Tuning a minibinder against a MazG-like domain

The target is a bacterial protein containing a MazG-like NTP pyrophosphohydrolase domain. Its binding site is mostly helical and combines hydrophobic patches with acidic and basic side chains.

Target sequence: MLPDRPTLQDCQRFHEWLDKEKGFSQDLPLNVMLLVEEVGEVAKEVRRLQGAMGHPEMIAKEGEAREHLRDELADCLAYIVKLANYVGIDLELAYVRKMRYNMGREWNE

Starting minibinder, 72 residues: MSLFSSSGSSDEFKEHFLKLAKDNPDKYQWFLDKFGSDINSDNYAKQFALFLLFVAYVRAFSDDDDRRRRRF

This is the structural model for those sequences.
């Protein structure tokens, strides 16, 4: 179902299938809150990572925080993909158009 | 409970928030002490933002034992 190096379209298709299979709620306010909840987890792991970085005696704790942060970032992406699905937004198209528009602006300002 | 004064949130949003509050009473009490008067305002966008702040706060300072979270 999900390829090893998925496009955003692949991610949207996967989550469309998974939501149907699991019966996950498509309620927009709830899913915004769930995304923000995951941002809280990202903040937690970033603090843990920063606290361990530069301390050789904490290499194991640094590695653990980095592993957790990988998972939390993936969770954040999943909620963004789900929200795009629920409102009918093609995320790849939105990202490409927005980034190309941004590059055409005076970025320094 | 009339914590949720109006539109802008769903029943599922409210249910999830209240579950986190029940499961994290000390953090919820801190949140109410700091923001309680602002929550009870007629400013619905402010209320929604403060509720989002609470859930982020709960997770940012959670223990690693919250393993059964929904993973989608």
């Amino acid at each position: 179902m999900l390829p090893d190096r998925p496009t955003l379209q692949d991610c949207q298709r996967f989550h469309e299938w998974l939501d149907k299979e699991k019966g996950f709620s498509q309620d927009l306010p709830l899913n915004v809150m769930l995304l923000v909840e995951e941002v809280g987890e990202v903040a937690k792991e970033v603090r843990r990572l920063q606290g361990a970085m530069g301390h050789p005696e904490m290499i194991a704790k640094e590695g653990e925080a980095r592993e957790h942060l990988r998972d939390e970032l993936a969770d954040c992406l999943a909620y963004i993909v789900k929200l795009a699905n629920y409102v009918g937004i093609d995320l790849e198209l939105a990202y490409v158009r927005k980034m190309r528009y941004n590059m055409g602006r005076e970025w320094n300002e | 409970m009339s914590l949720f004064s109006s539109s802008g949130s769903s029943d599922e949003f409210k249910e999830h928030f209240l579950k986190l509050a029940k499961d994290n009473p000390d953090k919820y009490q801190w949140f109410l002490d700091k923001f309680g008067s602002d929550i009870n305002s007629d400013n619905y966008a402010k209320q929604f933002a403060l509720f989002l702040l609470f859930v982020a706060y709960v997770r940012a300072f959670s223990d690693d034992d919250d393993r059964r979270r929904r993973r989608f």

The binder's first and third helices meet a hydrophobic patch around target M33 and V36. The third helix continues past the target's acidic E37 and E41 toward its basic K44 and R47, and the binder's tail ends near target Y79 and K82. Every structure and effect described here comes from a computer prediction rather than a measurement. Each variant is built on, and compared with, the best design so far.

Problem: Is the R69->P variant predicted to be a stronger binder than the starting design?

Solution: Yes, stronger, and the replacement is kept. Neither residue holds a stable contact from this tail position, but binder V55 now meets target V36, binder R68 forms a salt bridge with target E38, and the backbone of binder R71 hydrogen-bonds to target K82. Proline restricts the backbone, which may settle its neighbours against the target.

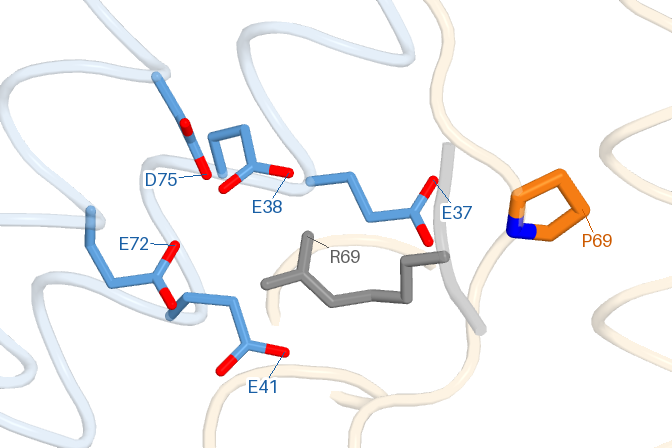
R69->P is shown with the old side chain gray, the new one orange, and target residues, including E38 and D75, blue. Dashes in these pictures mark polar contacts in a single prediction; some don't hold up in repeat predictions, and the text doesn't count them.

Problem: Would A56->L leave the binder's predicted grip on the target any different?

Solution: No, essentially no different, so alanine stays. In the third helix, alanine only grazes target V36 and G40, while leucine rests against both and V39. Added contact need not bring a gain.

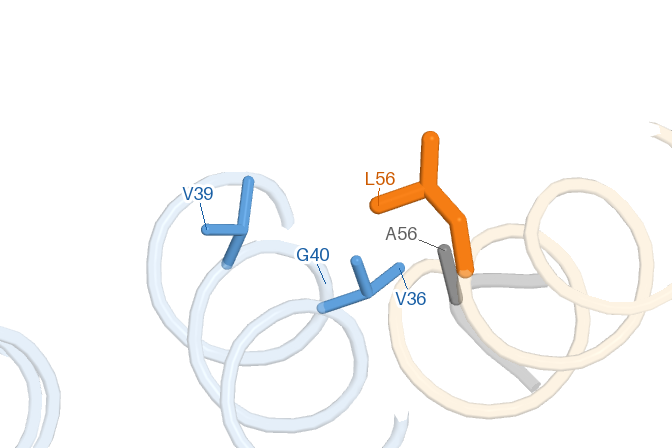
A56->L is shown with target V36, V39 and G40.

Problem: In which direction does L52->I push predicted binding?

Solution: Steeply downward. Leucine in the third helix lies against target M33 and V36, whereas the isoleucine variant cannot be placed reliably. The two are similarly hydrophobic, so isoleucine's branch near the backbone probably spoils the fit.

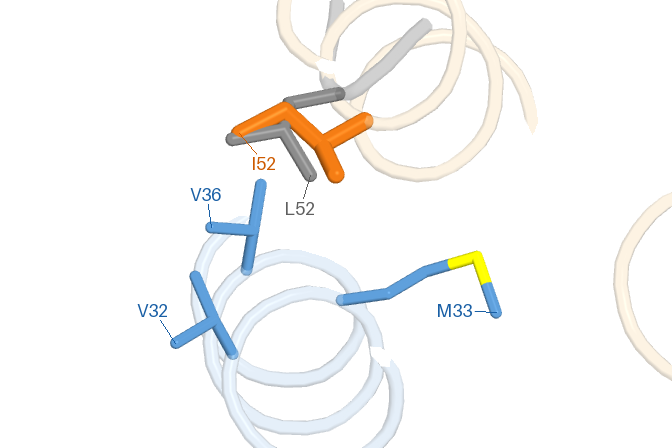
L52->I is shown with target V32, M33 and V36.

Problem: Is the variant with D66->P and R71->L expected to bind more strongly?

Solution: No, more weakly. In the tail, proline adds contact with target H68. Leucine keeps arginine's contact with target Y79 but loses L34 and the backbone hydrogen bond to K82. Binder F72 also trades target D75 for L18, suggesting a less favorable seating of the tail.

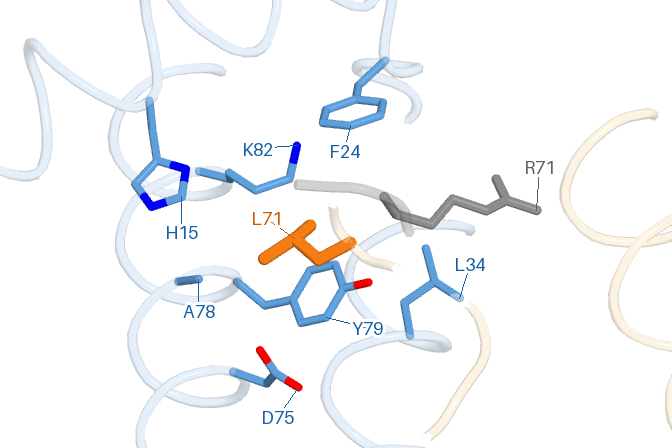
R71->L is shown with target L34, Y79 and K82.

Problem: Would L50->A make the modelled binder hold the target any differently?

Solution: Yes, more weakly. Neither side chain at this third-helix position steadily touches the target, so the contacts do not explain the loss. Leucine may support the binder's own fold.

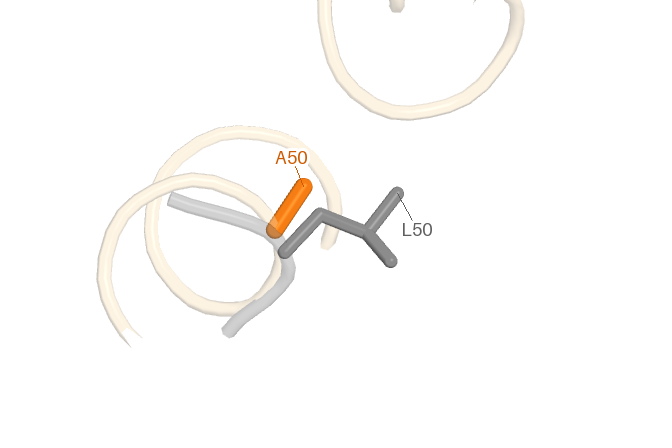
L50->A is shown with no target residue close enough to draw.

Problem: In which direction does F48->M push computed binding?

Solution: Downward. Phenylalanine in the third helix leans on target V32, while methionine finds no lasting partner. A rigid ring may cover this hydrophobic spot better than a flexible chain.

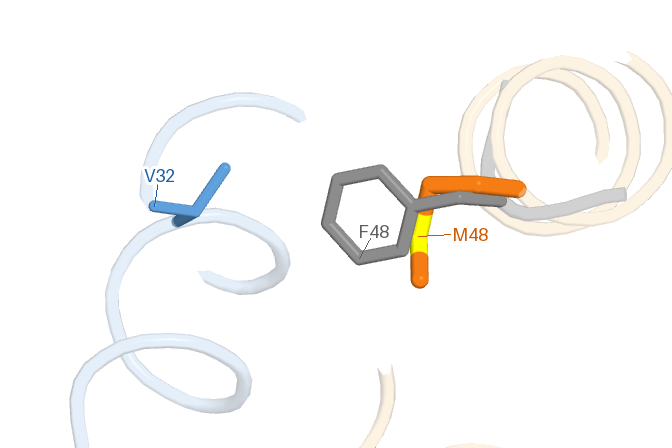
F48->M is shown with target V32.

Problem: Is the variant with D66->E and R70->L a stronger binder in the prediction?

Solution: No, equivalent, and neither replacement is kept. Binder position 66 stays unengaged. Where arginine brushes target F24, leucine settles against F24, A78 and Y79, but binder F72 loses target D75 and A78. Gains and losses along the tail may cancel.

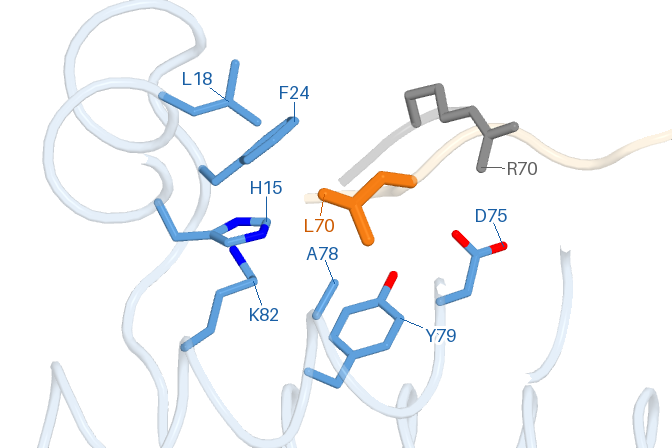
R70->L is shown with target F24, A78 and Y79.

Problem: Would R59->M with R71->K change predicted binding?

Solution: Yes, it becomes far weaker, with no dependable bound arrangement. Beforehand, binder R59 in the third helix forms a salt bridge with target E41, and binder R71 touches target L34, Y79 and K82. Removing a positive charge beside the target's glutamates is a plausible cause, though the replacements are not tested separately.

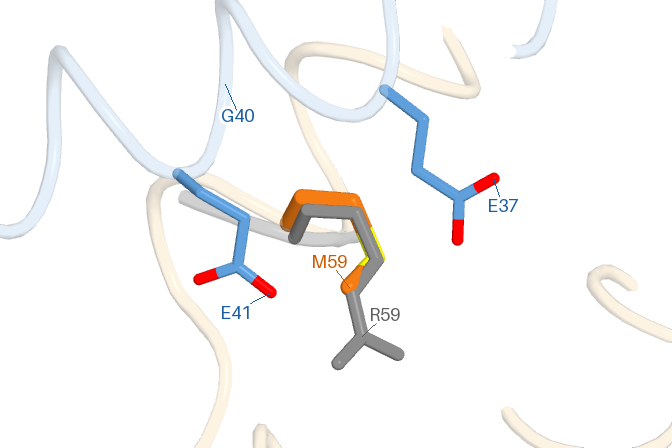
R59->M is shown with target E37, G40 and E41.

Problem: In which direction do H16->V and R68->Y push modelled binding?

Solution: Sharply downward, leaving the binder's placement uncertain. Histidine in the first helix covers target L30, M33 and L34 and hydrogen-bonds to E37, while the tail arginine pairs with target E37 and E38. Both replacements remove partners of this acidic patch, so either could matter.

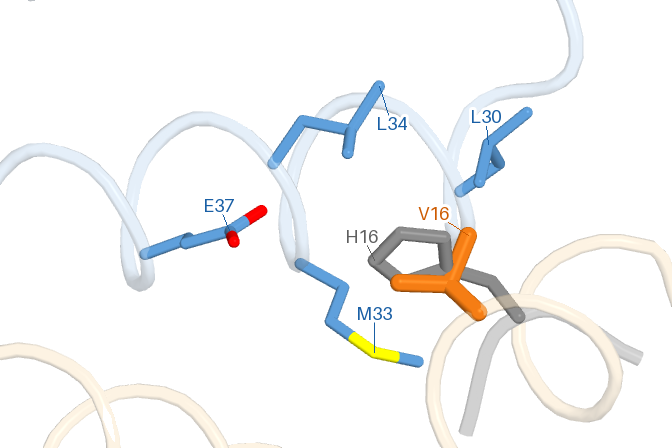
H16->V is shown with target L30, M33, L34 and E37.

Problem: Is the variant with I39->L and V55->T predicted to be stronger?

Solution: No, weaker, and its position on the target is unclear. Binder I39, in the second helix, has no regular target contact, whereas binder V55 sits against target M33 and V36. Threonine's hydroxyl may suit that hydrophobic surface poorly, although I39->L could also disturb the fold.

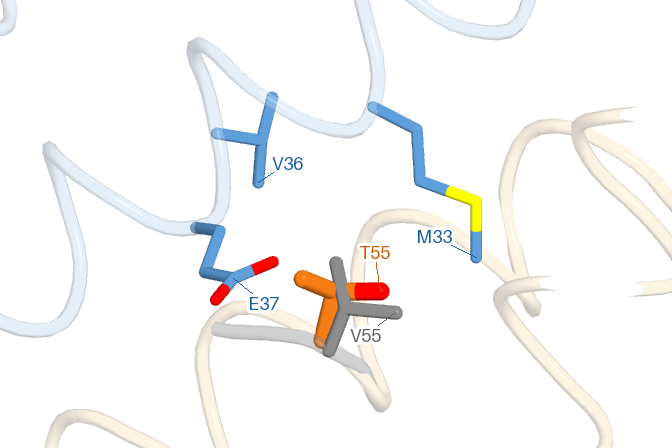
V55->T is shown with target M33, V36 and E37.

Problem: Would E12->L with H16->Y alter computed binding?

Solution: Yes, it weakens, and no reliable complex emerges. In the first helix, the original glutamate hydrogen-bonds to target S25 and the histidine to target E37. Leucine removes a negative charge near target D27 but cannot make glutamate's bond, and tyrosine may be too long for histidine's place.

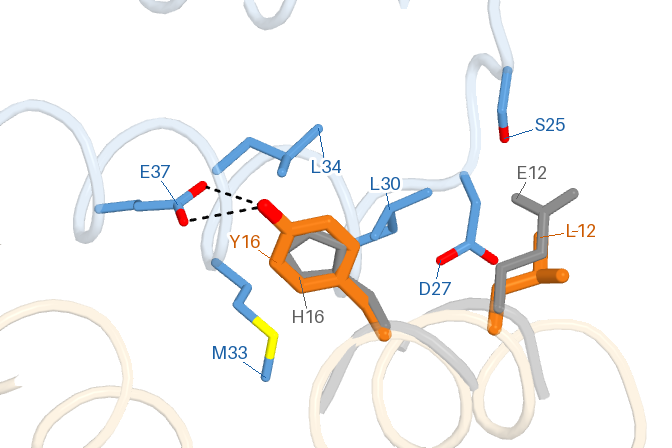
H16->Y and E12->L are shown with target S25, D27, M33 and E37.

Problem: In which direction do L52->V and D66->Y push predicted binding?

Solution: Far downward, with no trustworthy placement. Binder D66 has no steady contact to lose, but binder L52 covers target M33 and V36. Valine branches near the backbone as isoleucine does, making position 52 the likelier cause.

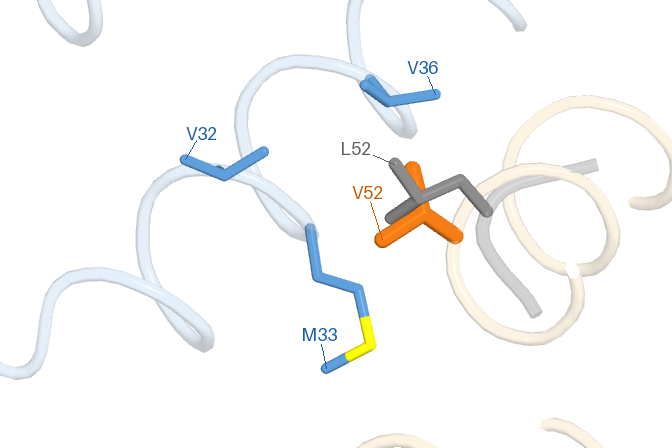
L52->V is shown with target V32, M33 and V36.

Problem: Is the variant with L20->I and R71->F expected to be a stronger binder?

Solution: Yes, stronger, and both replacements carry forward. Binder position 20, in the first helix, skims target E37 before and after. Phenylalanine gives up arginine's contacts for a light touch on target F24 and Y79. Binder L52 gains target V32 while binder V55 loses target V36. These contacts offer no clear explanation.

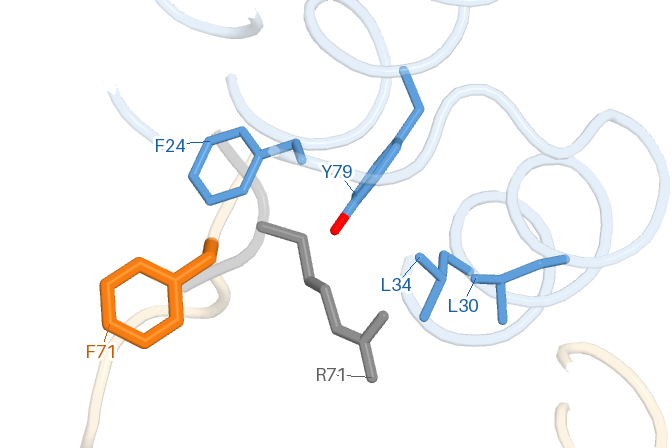
R71->F is shown with target F24, L30, L34 and Y79.

Problem: Would I20->E with D65->Q leave modelled binding any different?

Solution: Yes, much weaker, with the bound arrangement unresolved. Glutamine removes a negative tail charge near target E41, but glutamate introduces one where isoleucine grazes target E37. Repulsion there, or lost packing within the binder, may be responsible.

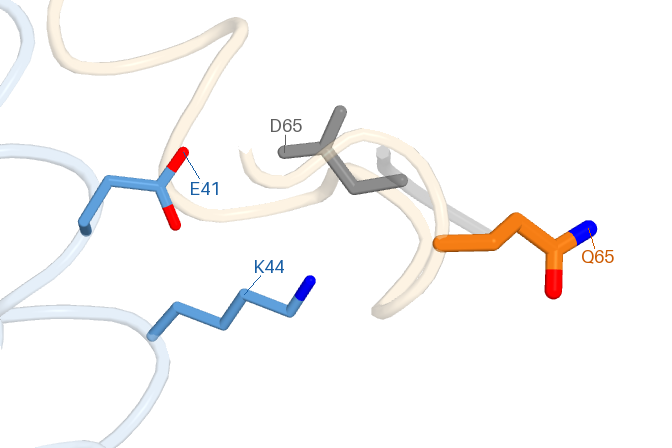
D65->Q is shown with target E41 and K44.

Problem: In which direction do F17->L and R59->S push computed binding?

Solution: Downward. In the first helix, leucine hardly reaches target M33, which phenylalanine contacts well. Serine hydrogen-bonds to the backbone of target E37 but loses arginine's salt bridge with target E41. Either loss could contribute.

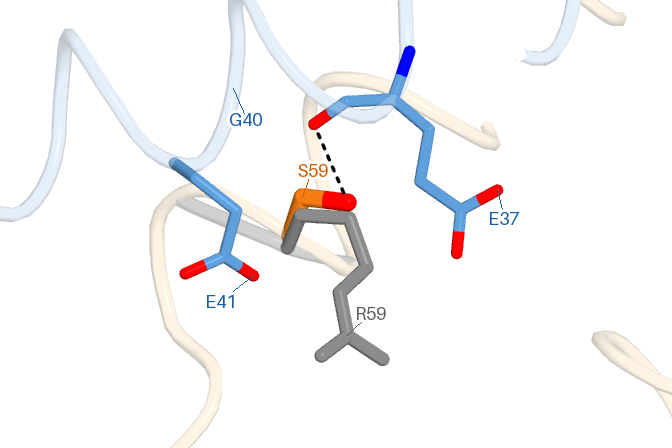
R59->S is shown with target E37, G40 and E41.

Problem: Is the variant with A56->E and F72->Y predicted to bind more strongly?

Solution: No, far more weakly, and it cannot be positioned with confidence. Glutamate brings charge to alanine's spot beside target V36 and G40. Tyrosine adds a hydroxyl to the terminal ring that lies among target H15, D75, A78 and K82. Burying either polar group could be costly.

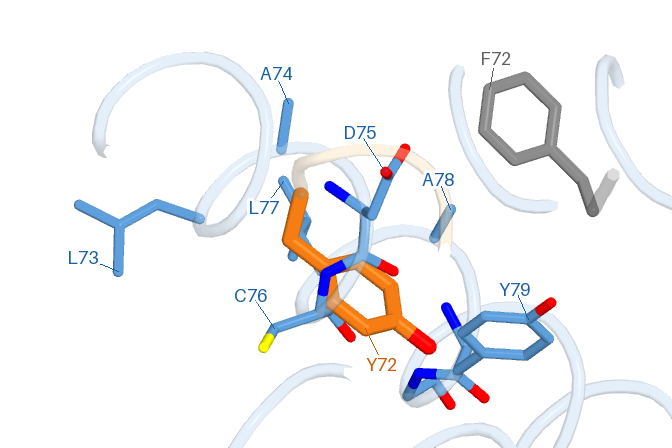
F72->Y, laid onto the earlier design's pose, is shown with target D75, A78 and Y79.

Problem: Would S9->F with F72->L change how the binder is expected to bind?

Solution: Yes, predicted binding is far stronger, and both replacements are kept. Binder position 9, in a loop, has no stable target contact either way. Leucine retains target D75, A78 and K82 and exchanges H15 for Y79. Elsewhere, binder A60 gains a backbone-to-backbone hydrogen bond with target G40 and binder D65 a salt bridge with target R48, while binder R59 loses its bridge to target E41. A smaller final residue may let the tail seat better, but neither replacement can take sole credit.

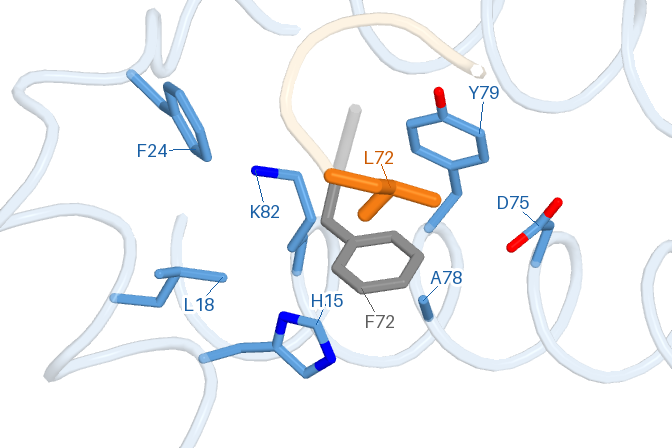
F72->L is shown with target H15, D75, A78, Y79 and K82.

Problem: In which direction do A60->D and S62->Q push modelled binding?

Solution: Steeply downward. Near the end of the third helix, aspartate keeps alanine's backbone bonds and adds a salt bridge with target R47, but rests on target A43 instead of G40. Glutamine preserves serine's backbone bond to target K44. The contacts do not readily explain the drop, though a small residue may fit best against glycine.

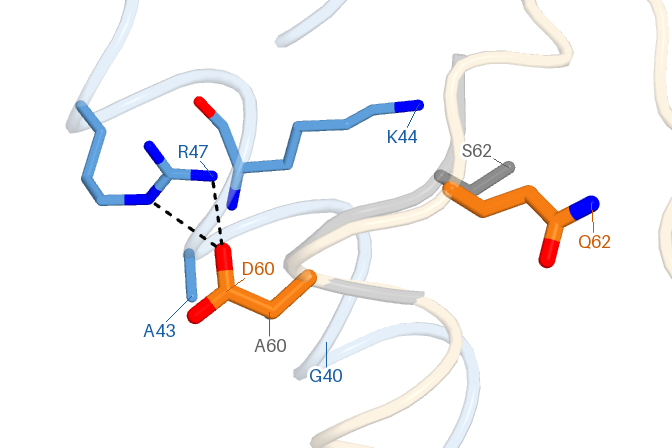
A60->D and S62->Q are shown with target G40, A43, K44 and R47.

Problem: Is the variant with R59->D and F71->R computed to be a stronger binder?

Solution: No, far weaker. Aspartate replaces a salt bridge to target E37 with a like charge beside E37 and E41. Phenylalanine by now lies against target F24, S25, L30 and L34, of which arginine keeps only L34. Repulsion and lost hydrophobic contact may both contribute.

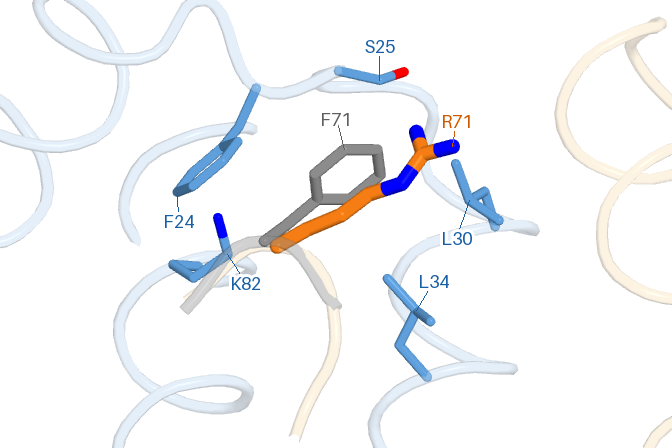
F71->R is shown with target F24, S25, L30, L34 and K82.

The best design overall carries S9->F, L20->I, R69->P, R71->F and F72->L. Its interface is confidently modelled, and it is predicted to bind far more strongly than the starting design.

Final sequence: MSLFSSSGFSDEFKEHFLKIAKDNPDKYQWFLDKFGSDINSDNYAKQFALFLLFVAYVRAFSDDDDRRPRFL

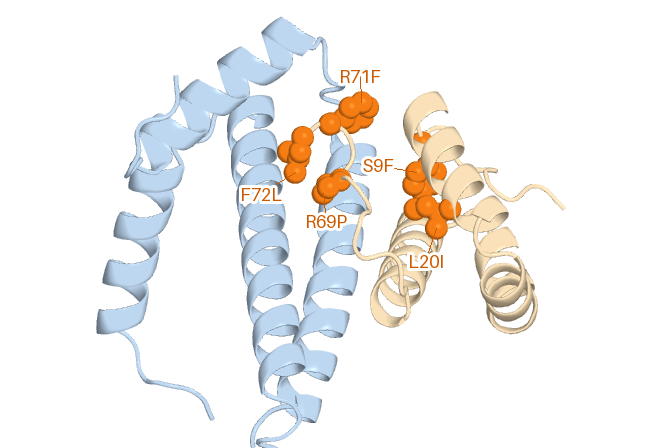
The final complex is shown with the target pale blue, the binder pale orange, and side chains that differ from the start as orange spheres.

The predictions favor a binder that covers the target's hydrophobic stretch from P29 to V36 with well-fitted nonpolar side chains, here binder F13, F17, F48, L52 and V55. Single replacements support phenylalanine at 48 and especially leucine at 52, as well as leucine at 50, away from the interface.

Beside target E37, E38 and E41, they favor hydrogen-bonding or positive partners, supplied by binder H16, R59 and R67. The binder's small A60 lies against target G40, and its acidic D65 pairs with target K44 and R48. The favored tail has proline at 69, phenylalanine at 71 near target F24 and L34, and leucine at 72 near target A78 and Y79.

The predictions argue against isoleucine or valine at binder position 52. Less certainly, because the evidence comes from paired replacements, they also discourage acidic residues at binder positions 20, 56, 59 and 60, hydroxyl groups at 55 and 72, and giving up H16 or R59.